# Minibinder swaps against integration host factor subunit beta

The target is integration host factor subunit beta from Gammaproteobacteria.

Target sequence: MKKTDLILNLSDSSDLSKIDAKIAVEVILQELTQGIISGQGVEIRGFGGFYKKHRKARQGINPKTSERTQVDEKFVPFFKPGKLLKEIVNKA

Starting binder: SPPLVIELTEEEIREALAKQGMTAKELLEAIESVTEEDDDDDDDESIYKFVMKVLKKTRPFFPIIYKKILKRS

Modelled complex:
């Protein structure tokens, strides 16, 4: 998945050059990514939010040995759509 | 510490949809496709790619999100 689609969208929708749009896309992707990684999250009220979700450790079974295998806990990113956005769609 | 918060108003949402020629229905369908296809990878590059996927599927809002994030900084 390439950044070019976002760069062109921003350049076409604003007075930014393609070079300035590329810089802006990089900054925004980094800000959102760091918000998730840090655990702070990024909330765009009306639109949605980017968050880190905790997945608990669990046990699985190794299919080659039939032995129980520990699957470690980890964090995964997720996006939650905003209430205002959903309300606008439902009323249209 | 508190989350990073920016806000889009109803007027901004409606204006973005009209300007980009996307209906609210099309946008909701795009959003639902992302929330249903969440990847389980946990490295930093996968998180970056997840953010990019969401922004691409919600492309009418990227110019407004840009203004809110960068002009606050």
């Amino acid at each position: 998945m390439k950044k070019t689609d976002l760069i062109l969208n921003l350049s076409d929708s604003s007075d930014l050059s393609k070079i300035d749009a590329k810089i802006a896309v990089e900054v925004i992707l980094q800000e959102l990514t760091q918000g998730i990684i840090s655990g702070q999250g990024v909330e765009i009220r009306g639109f949605g939010g980017f968050y880190k979700k905790h997945r608990k450790a669990r046990q699985g079974i190794n299919p080659k040995t039939s032995e129980r295998t520990q699957v470690d806990e980890k964090f995964v990113p997720f996006f939650k759509p905003g209430k205002l956005l959903k309300e606008i769609v439902n009323k249209a | 510490s508190p989350p990073l918060v920016i806000e889009l108003t109803e007027e901004e949402i409606r204006e973005a949809l009209a300007k980009q020629g996307m209906t609210a229905k099309e946008l909701l369908e795009a959003i639902e496709s992302v929330t249903e296809e969440d990847d389980d990878d946990d490295d930093d590059e996968s998180i970056y790619k997840f953010v990019m996927k969401v922004l691409k599927k919600t492309r009418p809002f990227f110019p407004i999100i840009y203004k809110k994030i960068l002009k606050r900084s």

All structures and outcomes here are computed predictions of the interface, and none has been checked by experiment.

## 1. V5I

V5I is expected to make no real difference. Valine and isoleucine both suit the binder's strand and both lean on target Arg45. The starting design remains the incumbent.

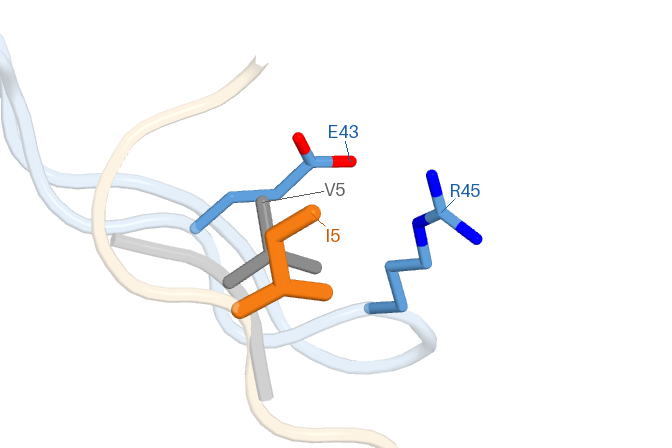
V5I beside target Glu43 and Arg45, with the old side chain gray, the new one orange and target residues blue. Only one of the repeated predictions is pictured each time, with dashes for its possible hydrogen bonds; the description keeps to bonds found in a majority of the models.

## 2. P3H, I6P

Together, P3H and I6P should neither help nor hurt, and are set aside. Proline lacks an amide hydrogen, and binder position 6 loses its backbone hydrogen bonds to target Glu43 and Arg45. The binder's His3 makes new ones to target Gly41 and Glu43, which may compensate.

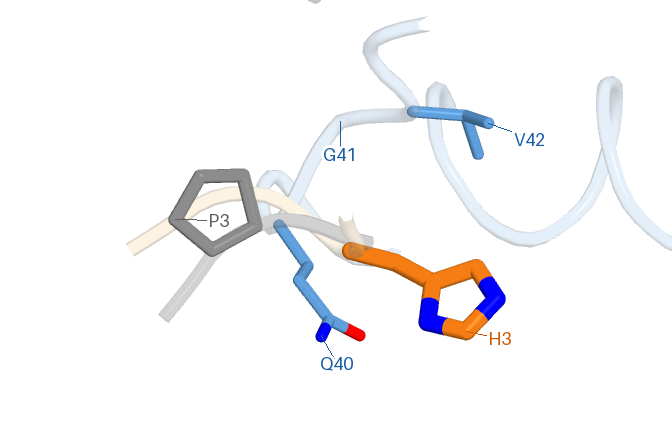
P3H with target Gln40, Gly41 and Val42.

## 3. I6L

The I6L mutant is predicted to match the incumbent, which stays. Leucine preserves the binder strand's backbone bonds to target Glu43 and Arg45 and its packing on Ile44, so either isomer seems to fit.

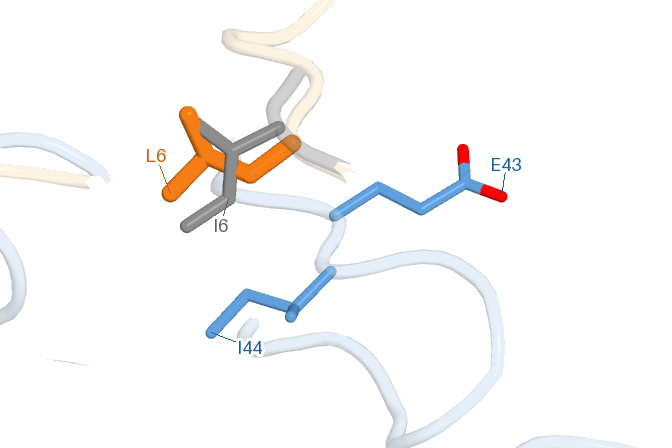
I6L with target Glu43 and Ile44.

## 4. V51M, V54F, F62I

V51M, V54F and F62I are expected to help, and this mutant becomes the incumbent. In the binder's third helix, Met51 keeps target Leu32 and Phe50, while Phe54 reaches Phe47 as well as Phe50 and Phe79. The smaller Ile62 holds target Leu10 and Ile28 but releases Leu6 and Val25. Better filling of the aromatic patch is a plausible cause, though no swap is tested alone.

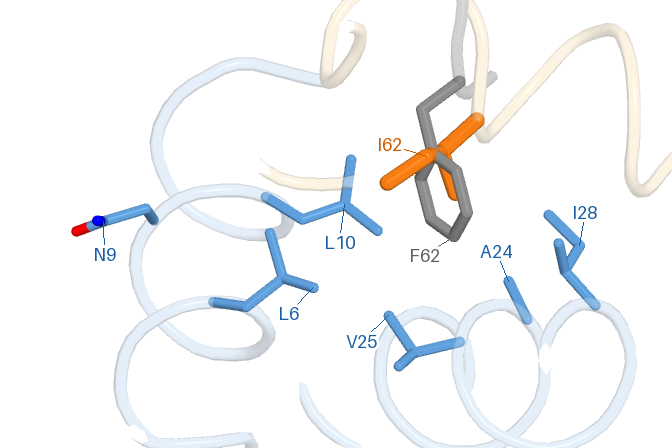
F62I among target Leu6, Asn9, Leu10, Ala24, Val25 and Ile28.

## 5. T35I, M52V, I65F

No change is expected from T35I, M52V and I65F, and none is kept. The binder's Ile35 sits more firmly on target Phe79, and its Phe65 adds target Phe47. Its shorter Val52 retains target Leu29 but loses Lys3 and Leu6, so gains and losses may cancel.

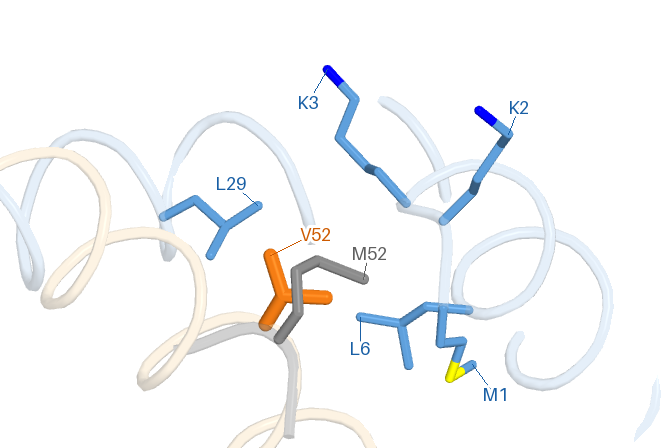
M52V near target Met1, Lys2, Lys3, Leu6 and Leu29.

## 6. Y48F, K56P

Y48F with K56P leaves the prediction level and the incumbent in place. Either ring at binder position 48 only grazes target Leu29. The binder's Pro56 keeps target Met1 and adds Leu6, perhaps offsetting the usual cost of proline in a helix.

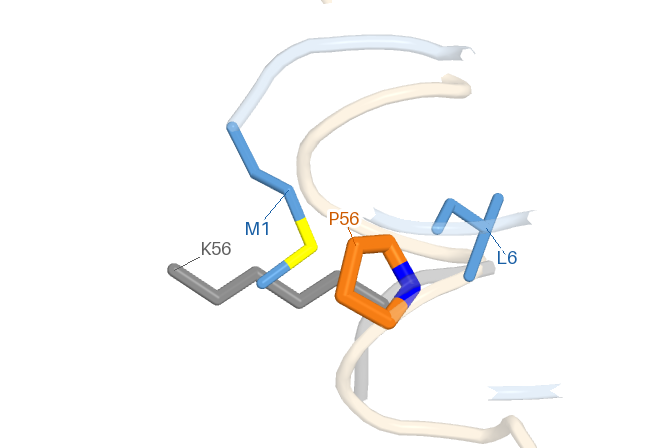
K56P with target Met1 and Leu6.

## 7. R14M, D38E, K56R

R14M, D38E and K56R look neutral in the prediction and are dropped. Each new binder side chain repeats its predecessor's role: Met14 rests on target Ile88, Glu38 forms a salt bridge with target Arg55, and Arg56 lies against target Met1.

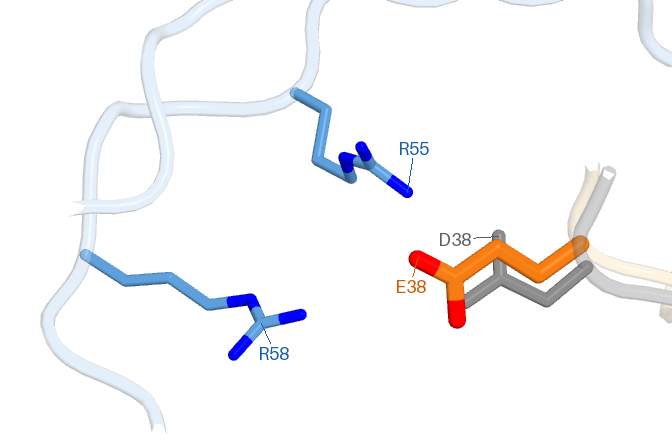
D38E with target Arg55 and Arg58.

## 8. P3K

P3K is expected to help and is carried forward. Proline in the binder's N-terminal loop packed only on target Gln40, whereas lysine also reaches Gly41 and forms a salt bridge with Glu43. The gain belongs to this swap, probably through a flexible, positive side chain fitting beside the acidic strand edge.

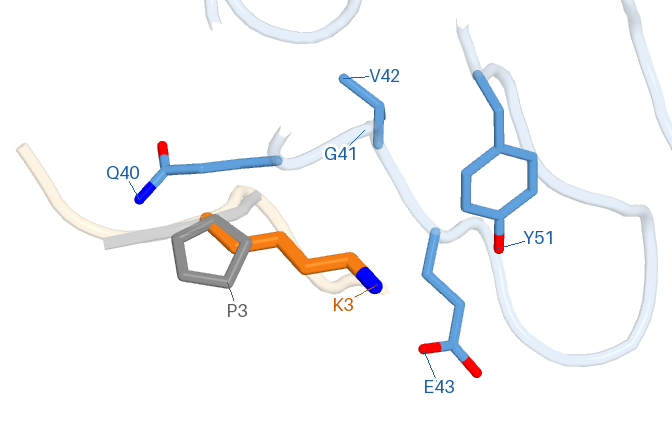
P3K among target Gln40, Gly41, Val42, Glu43 and Tyr51.

## 9. V5I, E7D, E10K

V5I, E7D and E10K together are expected to hurt, so the incumbent stands. The binder gains salt bridges from Asp7 to target Arg45 and from Lys10 to target Glu87. However, its Lys3 and Ile5 lose their contacts with target Glu43, and its Ile13 leaves target Gly46 and Leu84. The new charge pairs apparently cannot repay those losses.

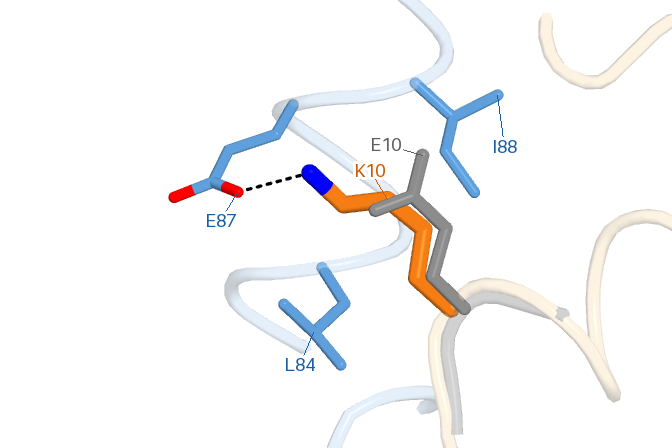
E10K with target Leu84, Glu87 and Ile88.

## 10. L55I, F61Y, I69A

The L55I, F61Y and I69A mutant is expected to hurt badly and is discarded. The binder's Ala69 is too short to hold target Val27 and Glu31 as isoleucine did. Its Ile55 keeps target Leu6, Ile28 and Leu29, and its Tyr61 stays on target Phe47. Lost packing may contribute, but so may a branched helix residue or a hydroxyl on a nonpolar surface.

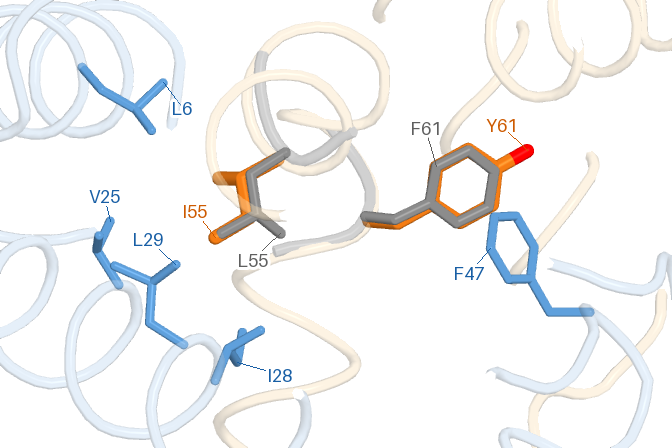
L55I and F61Y with target Leu6, Val25, Ile28, Leu29 and Phe47.

## 11. S46A, R59N, R72P

Combining S46A, R59N and R72P should change little, and the incumbent stays. Binder position 46 still only brushes target Pro77. The binder's Asn59 gives up target Leu6 and Asn9 but keeps Leu10 and the hydrogen bond to Ser13. Its Pro72 loses arginine's salt bridge to target Glu31, which therefore seems dispensable.

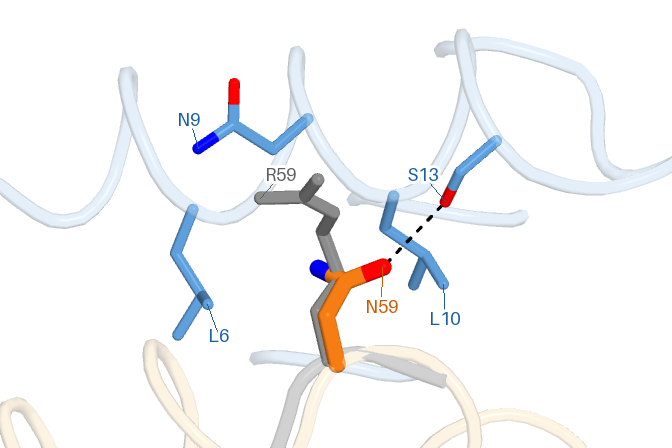
R59N with target Leu6, Asn9, Leu10 and Ser13.

## 12. I6L, K56Q

I6L plus K56Q gives a predicted tie and is not adopted. Leucine again preserves the strand pairing, and the binder's Gln56 adds a hydrogen bond to the backbone of target Met1. Binder Lys3 shifts toward target Gln34 and Gly35, suggesting that its salt bridge to Glu43 is not essential.

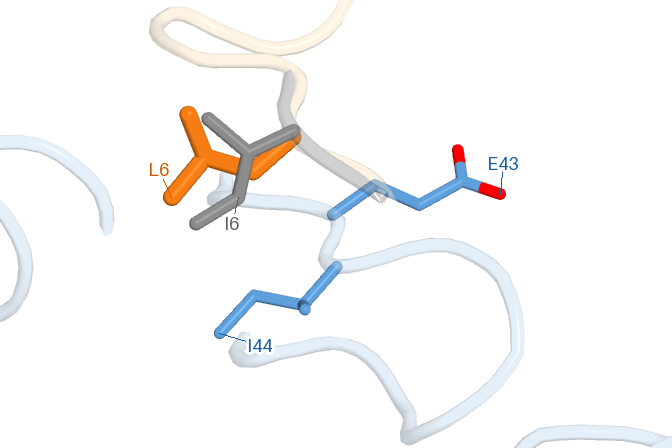
I6L beside target Glu43 and Ile44.

## 13. S1F, Y48R

Pairing S1F with Y48R is expected to hurt, and neither is kept. Phenylalanine at the binder's N-terminus cannot make serine's hydrogen bond to target Gln34. Where tyrosine made little contact, binder Arg48 forms a salt bridge with target Glu26 but also approaches the positive Lys3 of the target. Either the lost bond or the repulsion could be responsible.

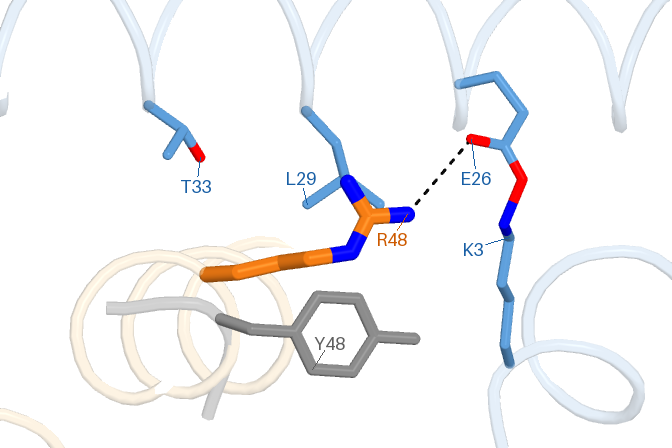
Y48R with target Lys3, Glu26, Leu29 and Thr33.

## 14. S46R, K56S

S46R and K56S are expected to help, giving a new incumbent. Serine at binder position 46 hardly reached target Pro77. Arginine lies along target Lys74, Val76 and Pro77 and hydrogen bonds to the Phe75 backbone, despite the like charge of Lys74. Binder Ser56 loosens its contact with target Met1, so Arg46 is the likelier contributor, although it is not tested alone.

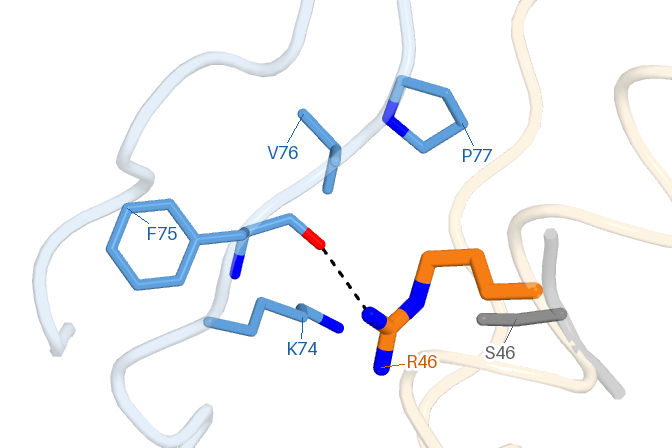
S46R with target Lys74, Phe75, Val76 and Pro77.

## 15. R59L

For R59L the prediction is flat, so arginine stays. Leucine in the binder's third helix keeps target Asn9 and Leu10 while losing Leu6 and the hydrogen bond to Ser13. Arginine, asparagine and leucine all touch target Leu10, which may be the main job here.

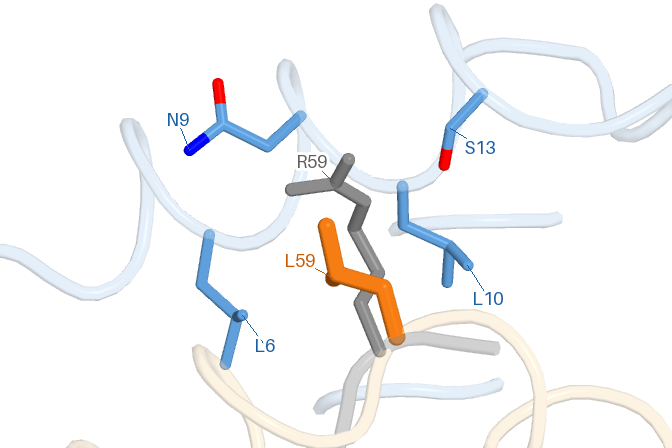
R59L with target Leu6, Asn9, Leu10 and Ser13.

## 16. R14N, D39K, F61L

R14N, D39K and F61L are expected to help, and all pass into the incumbent. Their own contacts do not explain why: binder Asn14 largely withdraws from target Ile88, Lys39 finds no lasting partner, and Leu61 replaces phenylalanine on target Phe47. The benefit may be indirect, since binder Glu10 gains a salt bridge to target Lys91 and binder Ile31 reaches target Phe47.

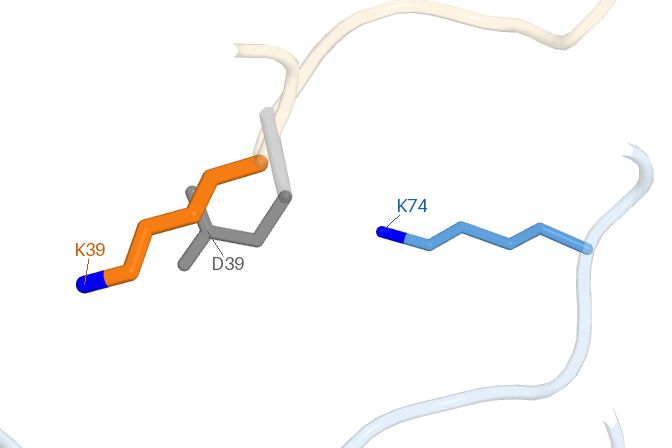
D39K with target Lys74.

## 17. Y48F

On its own, Y48F should neither help nor hurt, and tyrosine is retained. Both rings pack on target Leu29, so the binder's hydroxyl appears to add little.

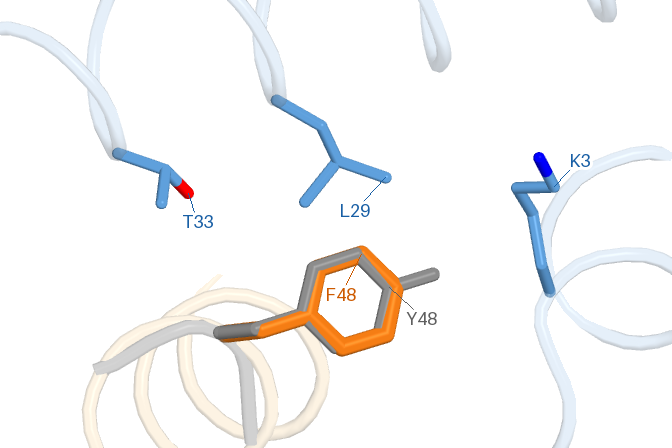
Y48F with target Lys3, Leu29 and Thr33.

## 18. L27Y, L55I, P63M

A large setback is expected from L27Y, L55I and P63M, leaving the incumbent unchanged. Binder Tyr27 sits more firmly on target Phe47, Ile55 adds target Leu6, and Met63 keeps target Leu10 and Leu16. Elsewhere, binder Gln20 loses target Ser13 and binder Glu36 loses target Arg55. L55I also appeared in mutant 10, which makes it suspect but does not isolate it.

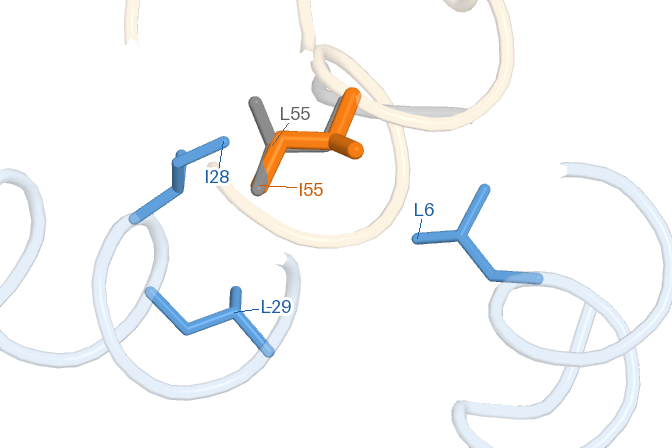
L55I with target Leu6, Ile28 and Leu29.

## 19. E7W, F54N, R72N

E7W, F54N and R72N are expected to hurt severely and are not kept. Binder Trp7 still lies on target Arg45, while Asn72 loses the bridge to target Glu31, a loss tolerated in mutant 11. Binder Asn54 keeps target Phe50 but abandons Phe47 and Phe79. A small polar group in that aromatic patch is the most plausible cause.

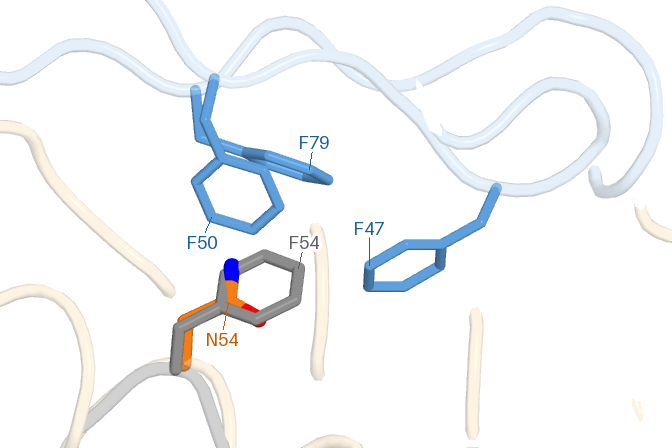
F54N with target Phe47, Phe50 and Phe79.

## The resulting design and what the target favors

Mutant 16 is the best overall, with a confidently predicted interface that ranks far above the start. It carries P3K, R14N, S46R, V51M, V54F, K56S, F61L, F62I and D39K.

Final binder: SPKLVIELTEEEINEALAKQGMTAKELLEAIESVTEEDKDDDDDERIYKFMMKFLSKTRPLIPIIYKKILKRS

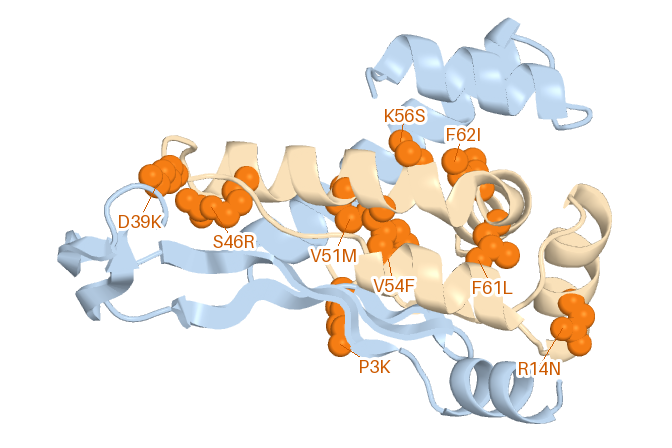
The whole final complex, with the target pale blue, the binder pale orange and side chains that differ from the start as orange spheres.

The predictions favor a hydrophobic third helix, with Met51 on target Leu32 and Phe50, Phe54 among target Phe47, Phe50 and Phe79, and Leu61 on target Phe47. Aliphatic side chains at binder positions 55, 62, 65 and 69 cover target Ile28 and its neighbors. Binder residues 4 to 8 pair through their backbone with target Glu43 and Arg45, and the first two helices cover target Ile88 and Val89.

At the edges, the predictions favor lysine at binder position 3 and, less certainly, arginine at 46 along target Lys74 to Pro77. Binder positions 56 and 59 tolerate varied side chains, and 48 accepts tyrosine or phenylalanine.

The swaps to avoid are known only from combinations: a small polar residue at binder position 54, isoleucine at 55, alanine at 69, and arginine at 48 near target Lys3. Extra salt bridges do not reliably improve the prediction, so preserving the hydrophobic packing should come first.